The target was a DUF2513 domain-containing protein from Enterobacterales.

Target sequence: MSAPDNIVKFNEVTGVILASLYESFPVKKSFEVTSLFPETAVEPSDKPIINHEAIFVTSATEWLFQTGYISVNKIIFGHSVRDAVLTAKGLELLKLTPDAIGPSFGDKLLEATKSGMKDTIVNVSSAVLTSGISLLYKTLGS

Starting minibinder sequence: SDAAKNKALAKYRKKFEEQLKEYIDEELKEIGDDKEGLATLKSNADDLKIGFEIRYEKWRKRLFQ

The predicted pose of the binder on its target:
Amino acid sequence: MSAPDNIVKFNEVTGVILASLYESFPVKKSFEVTSLFPETAVEPSDKPIINHEAIFVTSATEWLFQTGYISVNKIIFGHSVRDAVLTAKGLELLKLTPDAIGPSFGDKLLEATKSGMKDTIVNVSSAVLTSGISLLYKTLGS
Amino acid sequence: SDAAKNKALAKYRKKFEEQLKEYIDEELKEIGDDKEGLATLKSNADDLKIGFEIRYEKWRKRLFQ
């Protein structure tokens, strides 16, 4: 049993964004979609100028913002993000250590992103989001 | 030549305008009369124009450097 393609892609995109902001924390980071996801680059002769992959990335960024994992000043739909930084909630989540003595989620995501390990990015990001939901339930249920 | 470069830039802008119209038309089929959806589409279309103008200016500078 596997997650739908859009959820797999969302986990990958989310993992890359979170890793980038974990590395830059607490300095705000502005980025074009093409800087974090070079495959979304548009050249006049090569690809559609309106790129649904870039739209997907800014949509995922909007979700992270609305859900409270990141703070942003502005998201330019399909193009770029301005002054993004992890919130306390986002940082707390990325500092969790899924193994008692092992690296944090943030460390795992950063390493996987630098190594280009797509499946690892997807799996770790999925665990990050699941852990965030679990923390929410513990708070509400107490 | 400068004329050929300007013609390439004009073609690039025309292609964007055509693709933006196609994007808007497809989104309108799903949105219908939803006023919040229409406002979001307007905002998103404006952002796509902003992104295009940034890429256009980068390419223009490359062509004329």
């Amino acid at each position: 049993m596997s997650a739908p393609d859009n959820i797999v892609k969302f986990n990958e995109v989310t993992g890359v964004i979170l890793a980038s902001l974990y590395e830059s924390f607490p300095v705000k980071k502005s980025f074009e979609v093409t800087s974090l996801f070079p495959e979304t680059a548009v050249e006049p002769s090569d690809k559609p100028i309106i790129n649904h992959e870039a739209i997907f990335v800014t949509s995922a960024t909007e979700w992270l913002f609305q859900t409270g994992y990141i703070s942003v000043n502005k998201i330019i739909f399909g193009h770029s993000v301005r002054d993004a930084v992890l919130t306390a909630k986002g940082l707390e989540l990325l500092k969790l250590t899924p193994d008692a003595i092992g690296p944090s989620f943030g460390d795992k995501l950063l390493e996987a992103t630098k190594s280009g390990m797509k499946d690892t990015i997807v799996n770790v990001s999925s665990a990050v989001l699941t852990s965030g939901i679990s923390l929410l339930y513990k708070t509400l249920g107490s | 030549s400068d004329a050929a470069k300007n013609k390439a830039l004009a073609k690039y802008r025309k292609k964007f305008e055509e693709q933006l119209k196609e994007y808007i038309d497809e989104e309108l089929k799903e949105i219908g009369d939803d006023k919040e959806g229409l406002a979001t589409l307007k905002s998103n279309a404006d952002d796509l124009k902003i992104g295009f103008e940034i890429r256009y200016e980068k390419w223009r500078k490359r062509l004329f450097q």

Every structure and change in binding described here was predicted by computer, not measured at the bench.

## Trial 1: position 48

The swap p.Leu48Trp greatly weakened predicted binding. Leu48, on the binder's second helix, had rested against the target's Phe77, and with tryptophan there the binder could no longer be placed reliably. The large indole probably did not fit, and the starting design remained the incumbent, our best so far.

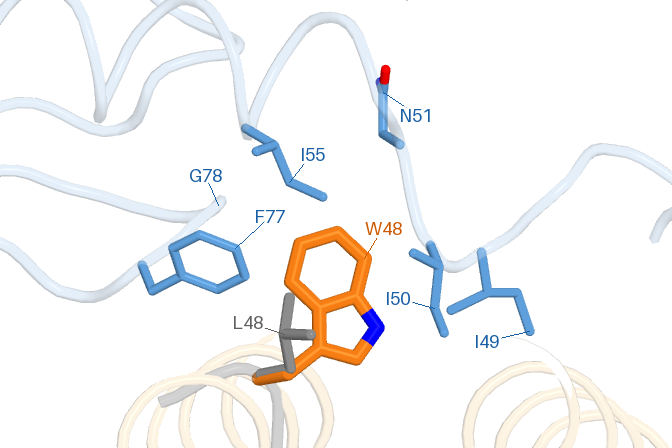
Here is p.Leu48Trp, with the old side chain in gray, the new one in orange, and target residues including Ile50, Ile55 and Phe77 in blue. Here and below, any dashes link polar atoms that lie close in one sampled model; some don't hold up in repeat predictions, and the text doesn't count them.

## Trial 2: positions 19 and 23

Applied to the incumbent, p.Gln19Lys and p.Tyr23Gln strongly disfavored modelled binding. On the first helix, Gln19 had hydrogen-bonded to the target backbone at Ile49 and Ile50, whereas lysine merely leaned on Ile50. Tyr23 had covered the target's His52, Ile55 and Phe77, while glutamine only grazed the surface. The binder's Leu20 also lost its contact. Either swap could have been responsible, and neither was kept.

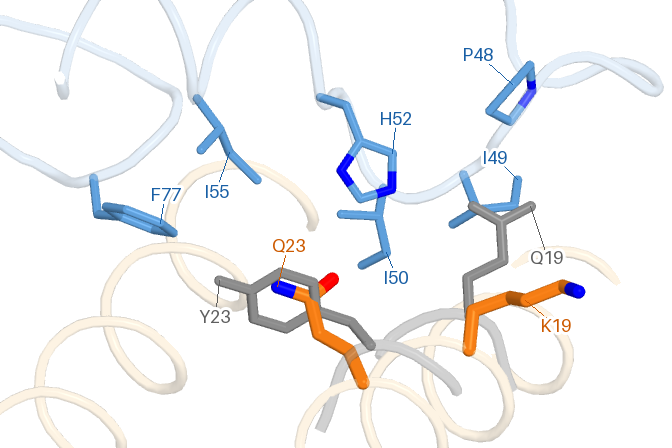
We see p.Gln19Lys and p.Tyr23Gln with the target's Ile49, Ile50, His52, Ile55 and Phe77.

## Trial 3: position 19

With p.Gln19Met installed, the design was predicted to be an inferior binder. Methionine still touched the target's Pro48, but gave up the packing on Ile49 and the hydrogen bonds to that loop. Since it is about as long as glutamine, the missing polar tip was the likely problem. Gln19 stayed.

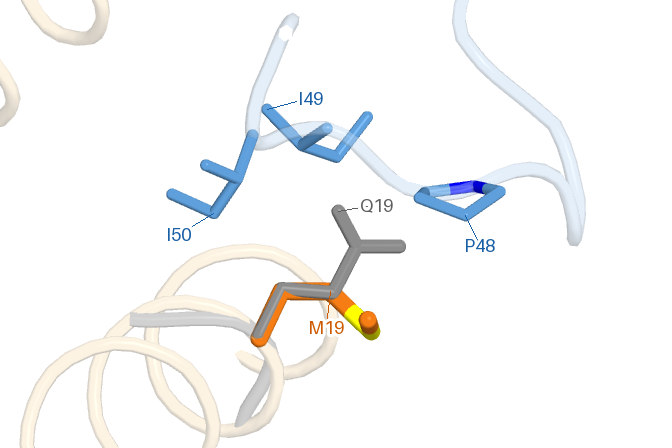
This is p.Gln19Met beside the target's Pro48, Ile49 and Ile50.

## Trial 4: position 17

The swap p.Glu17Gln left computed binding essentially unchanged. Neither side chain made a lasting contact with the target from this spot on the first helix, which may be why removing the charge mattered so little. The incumbent stood.

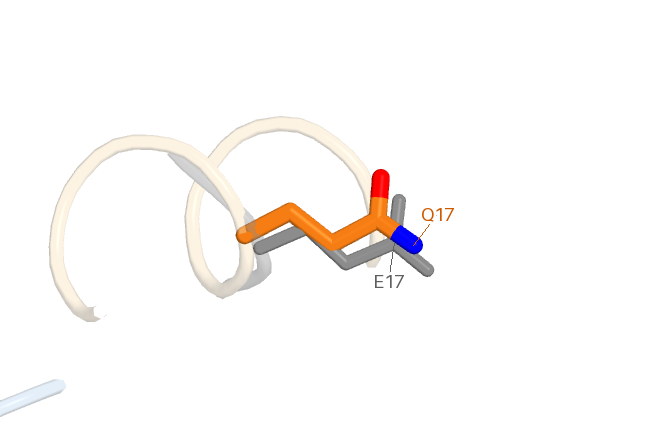
For p.Glu17Gln, no target residue is near enough to be drawn.

## Trial 5: position 52

Applied to the incumbent, p.Phe52Trp was about neutral for predicted binding. Phenylalanine, on the second helix, had only brushed the target's Ile49, and tryptophan did the same. The larger ring apparently added no useful packing, so we move on with Phe52 in place.

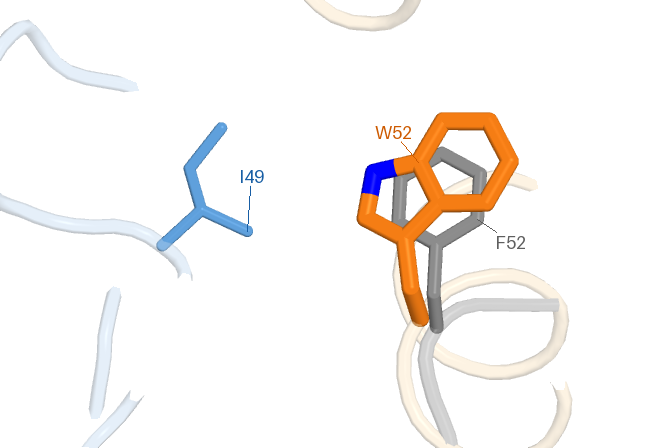
Here p.Phe52Trp appears with the target's Ile49.

## Trial 6: positions 15 and 59

With p.Lys15Gln and p.Trp59Tyr installed, the design was predicted to be a superior binder, and it became the incumbent. Position 15, on the first helix, still lay against the target's Ile49, and position 59, on the second, against Pro44. Elsewhere, the binder's Tyr23 let go of the target's His52 and Ile55, and the binder's Ile50 left the target's Ile76. These contacts did not explain the gain, and we cannot credit either swap alone.

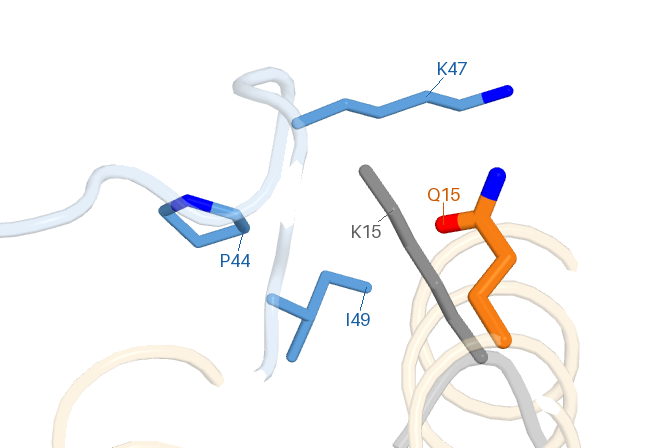
This view shows p.Lys15Gln with the target's Pro44, Lys47 and Ile49.

## Trial 7: positions 16 and 47

Together, p.Phe16Lys and p.Asp47Ile sharply weakened predicted binding. Phe16, on the first helix, had nestled against the target's Ile49 and Ile50. Asp47, on the second, had touched the target's Ile76 and Phe77 and hydrogen-bonded to the latter's backbone. The variant had no dependable bound arrangement and was dropped. A charge on a greasy patch and a lost hydrogen bond were both plausible causes.

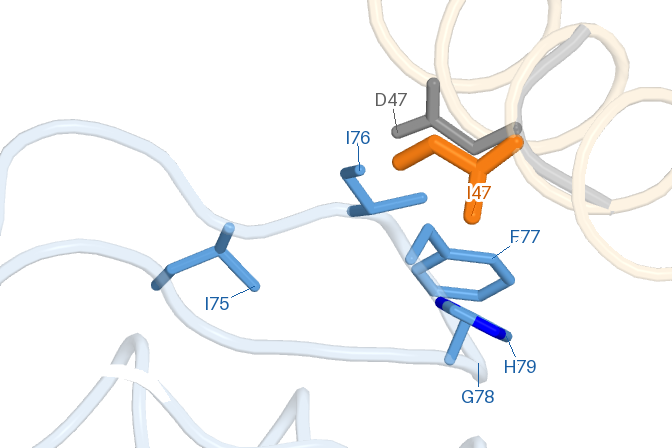
Here p.Asp47Ile is overlaid on the earlier design's pose, beside target residues Ile75 through His79.

## Trial 8: position 20

Applied to the incumbent, p.Leu20Ile made little difference to modelled binding. Both isomers reached from the first helix to the target's Ile50, suggesting that this hydrophobic contact tolerated a change in branching. Leucine was retained.

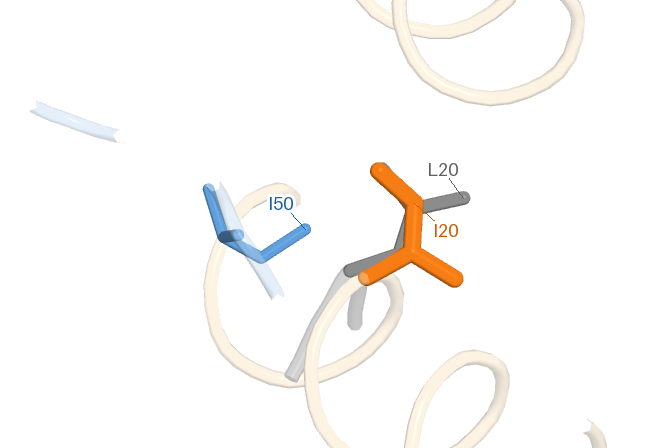
We see p.Leu20Ile next to the target's Ile50.

## Trial 9: position 44

With p.Asn44Lys installed, the design was expected to be a roughly equivalent binder. Asparagine and lysine each lay against the target's Phe77 from the second helix, and the new charge found no salt-bridge partner. The contact seemed undemanding, and the swap was not carried forward.

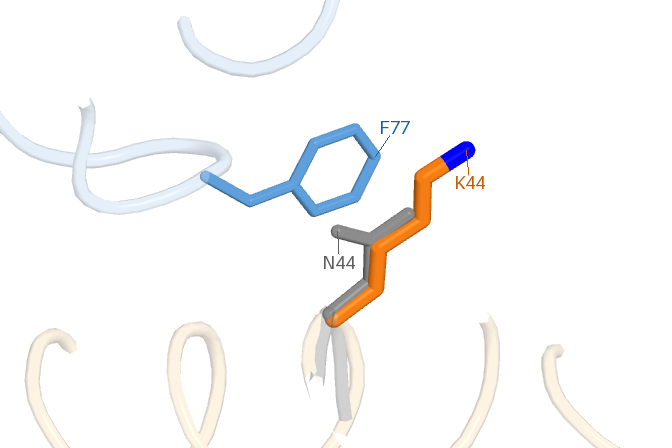
This is p.Asn44Lys beside the target's Phe77.

## Trial 10: positions 48 and 52

The pair p.Leu48Ile and p.Phe52Leu greatly weakened computed binding. In the incumbent, Leu48 had met the target's Ile55 and Phe77, whereas isoleucine met its Ile50 and Phe77. Position 52 went from skimming the target's Ile49 to resting on Pro48.

The first helix changed partners too. Its Tyr12, Gln15 and Phe16 all picked up the target's Pro48, while Tyr12 lost Pro44 and Ile49, and Gln15 lost Ile49. Reshaping the two side chains may have shifted how the binder sat on this loop. Both swaps were discarded.

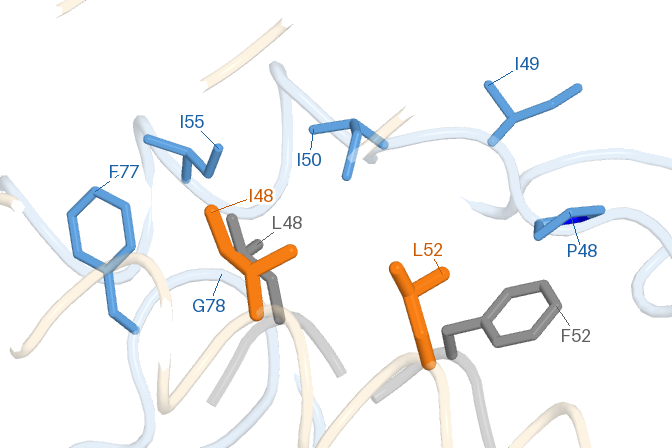
Here are p.Leu48Ile and p.Phe52Leu among the target's Pro48, Ile49, Ile50, Ile55 and Phe77.

## Trial 11: position 55

Applied to the incumbent, p.Arg55Lys was close to neutral for predicted binding. Arg55, on the second helix, had hydrogen-bonded to the backbone of the target's Ile49, while lysine scarcely reached Ile49 and His79. Meanwhile the binder's Tyr23 and Ile50 regained the target's His52 and Ile76, respectively. The bond was perhaps dispensable, or its loss was offset. The incumbent stood.

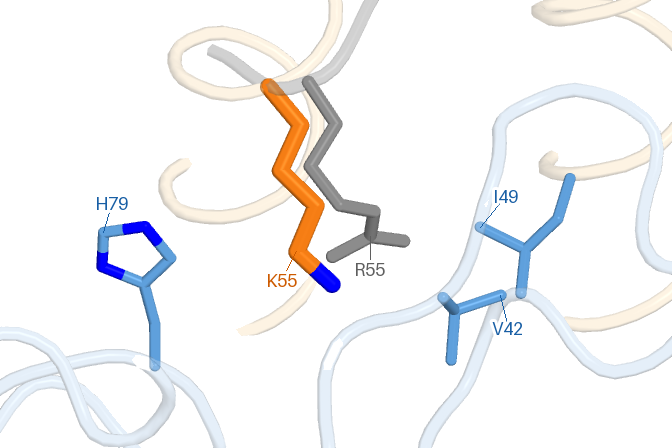
This view shows p.Arg55Lys with the target's Val42, Ile49 and His79.

## Trial 12: position 55 again

With p.Arg55Glu installed, the design was modelled as a superior binder and became the incumbent. Glutamate gave up the bond to the target's Ile49 and instead packed against and hydrogen-bonded to His79, despite lying near the like-charged Glu32 of the target. The binder's Asp47 gained a salt bridge to the target's Lys74, and the binder's Ile50 recovered Ile76, although Leu48 lost the target's Ile55.

Lysine had also restored the Ile76 contact, without benefit, so the new polar interactions were the likelier explanation. A carboxylate can accept a hydrogen bond from histidine, which neither positive side chain could do.

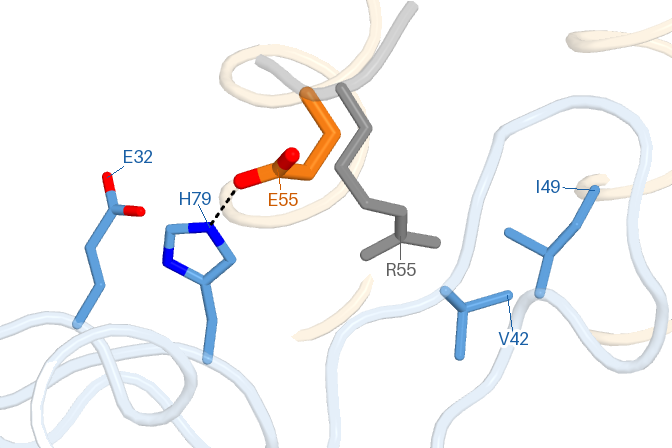
We see p.Arg55Glu with the target's Glu32, Val42, Ile49 and His79.

## Trial 13: position 62

The swap p.Arg62Lys left predicted binding about where it was. Near the end of the second helix, the incumbent's Arg62 had formed a salt bridge with the target's Glu43, and lysine held no consistent contact. That bridge probably contributed little, as is common for ion pairs exposed to water. Arginine stayed.

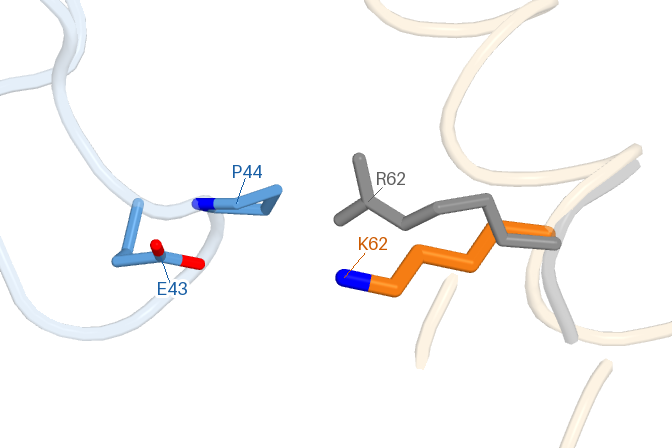
Here p.Arg62Lys appears with the target's Glu43 and Pro44.

## Trial 14: position 59

Applied to the incumbent, p.Tyr59Leu was roughly neutral for computed binding. Tyrosine had rested on the target's Pro44, but leucine found no stable partner, and the bridge from the binder's Arg62 to the target's Glu43 also disappeared. Once again, this end of the helix seemed to bear little load. Tyr59 was retained.

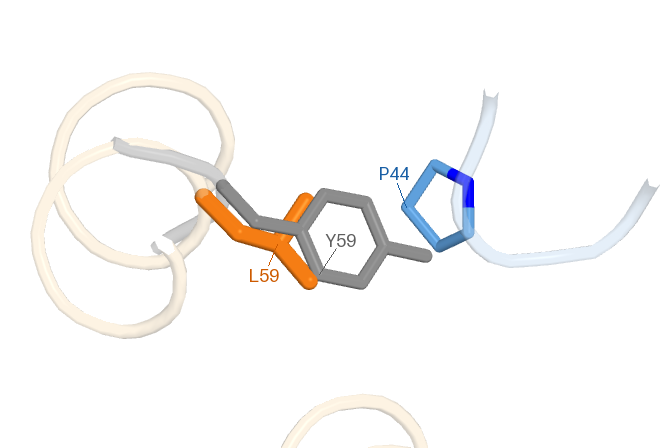
This is p.Tyr59Leu beside the target's Pro44.

## Trial 15: position 19

With p.Gln19Glu installed, the design was predicted to be a superior binder and took over as the incumbent. Like glutamine, glutamate lay against the target's Pro48, Ile49 and Ile50 and hydrogen-bonded to the backbone of both isoleucines. The only contact change was that the binder's Phe16 lost Ile49, so the contacts alone did not explain the gain. One possibility is that a charged carboxylate accepted stronger hydrogen bonds from the backbone NH groups.

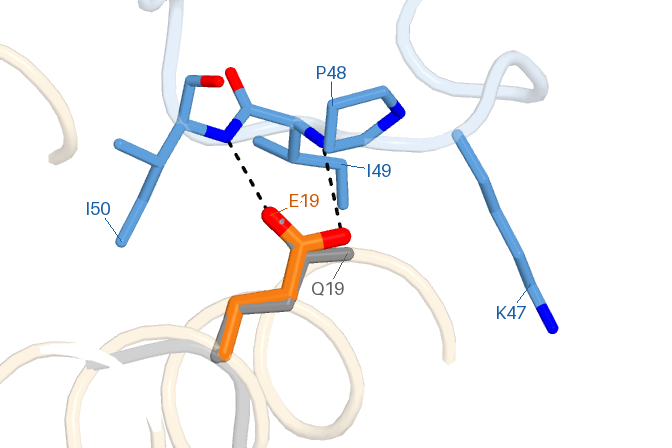
Here is p.Gln19Glu along target residues Lys47 through Ile50.

## Trial 16: positions 15 and 44

Together, p.Gln15Asp and p.Asn44Trp left modelled binding much the same. Aspartate kept glutamine's contacts with the target's Lys47 and Ile49 and added a salt bridge to Lys47, but that lysine now also lay near the binder's positive Lys11. Tryptophan took asparagine's place on the target's Phe77. The binder's Tyr23 lost that ring, while its Phe16 regained the target's Ile49. Gains and losses may have cancelled, and neither swap was kept.

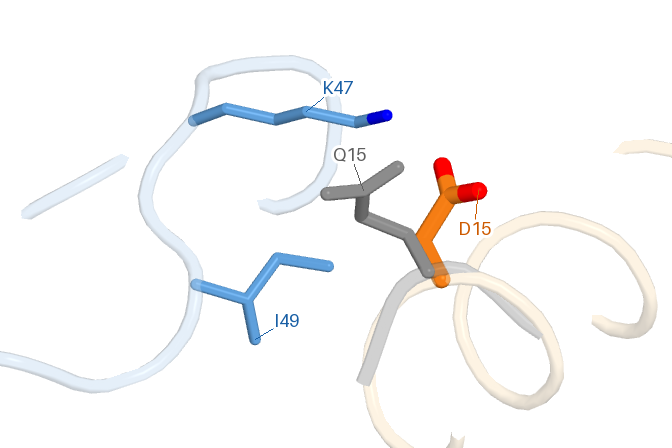
This view shows p.Gln15Asp with the target's Lys47 and Ile49.

## Trial 17: positions 15 and 19

Applied to the incumbent, p.Gln15Glu and p.Glu19Trp disfavored predicted binding. Position 15 left the target's Lys47 and Ile49 for a glancing touch on Pro44, and the binder's Tyr12 also lost Ile49. Tryptophan spread over the target's Ile50, Asn51 and Ile55 without glutamate's backbone hydrogen bonds. Added packing from the binder's Tyr23, Leu48 and Glu55 did not make up the difference. The lost bonds were a reasonable suspect, as with methionine, though position 15 may have contributed. The incumbent stood.

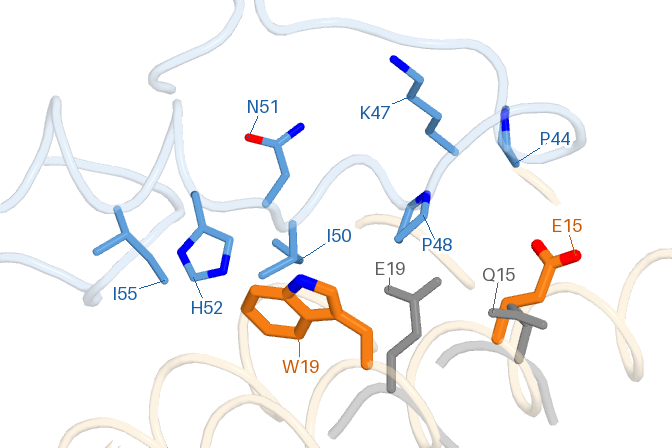
We see p.Gln15Glu and p.Glu19Trp with target residues including Pro44, Lys47, Ile50, Asn51 and Ile55.

## What the predictions favored

The best design overall came from trial 15 and carried p.Lys15Gln, p.Gln19Glu, p.Arg55Glu and p.Trp59Tyr. Its predicted binding was far better than the starting design's, and its interface was modelled with confidence.

Final sequence: SDAAKNKALAKYRKQFEEELKEYIDEELKEIGDDKEGLATLKSNADDLKIGFEIEYEKYRKRLFQ

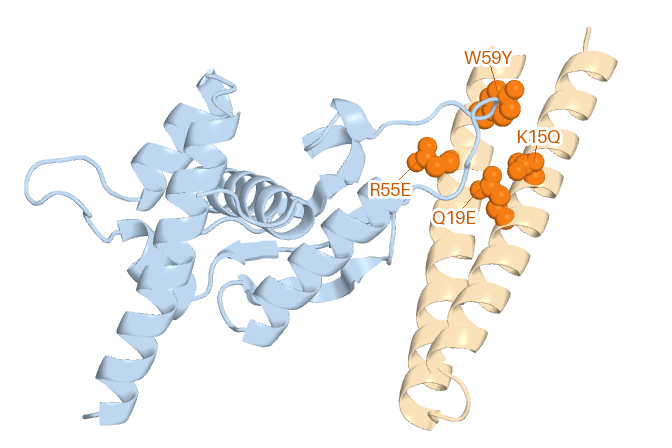
The whole final complex is shown with the target in pale blue, the binder in pale orange, and side chains that differ from the start as orange spheres.

So what did this target want? The predictions favored a binder that held two regions. On the target loop from Pro44 to Ile50, they favored a side chain at binder position 19 that could hydrogen-bond to the backbone, with glutamate the best of those tried. Around it, the binder's Tyr12, Gln15 and Phe16 supplied packing.

On the target stretch from Lys74 to His79, they favored glutamate at binder position 55 to engage His79, and leucine at 48 against Phe77. The binder's Tyr23 also met Phe77, its Asp47 bonded to Lys74 and the Phe77 backbone, and its Ile50 and Ile54 covered Ile76 and His79. Nearby, its Lys58 paired with the target's Glu32. None of these supporting residues was tested alone.

Binder positions 17, 20, 44, 52, 59 and 62 tolerated the single swaps tried. The predictions argued against tryptophan at 48 and a hydrophobic side chain at 19. Less certainly, because the swaps came in pairs, they also argued against lysine at 19, reshaping 48 and 52 together, and giving up the aromatic rings at 16 and 23 or the carboxylate at 47.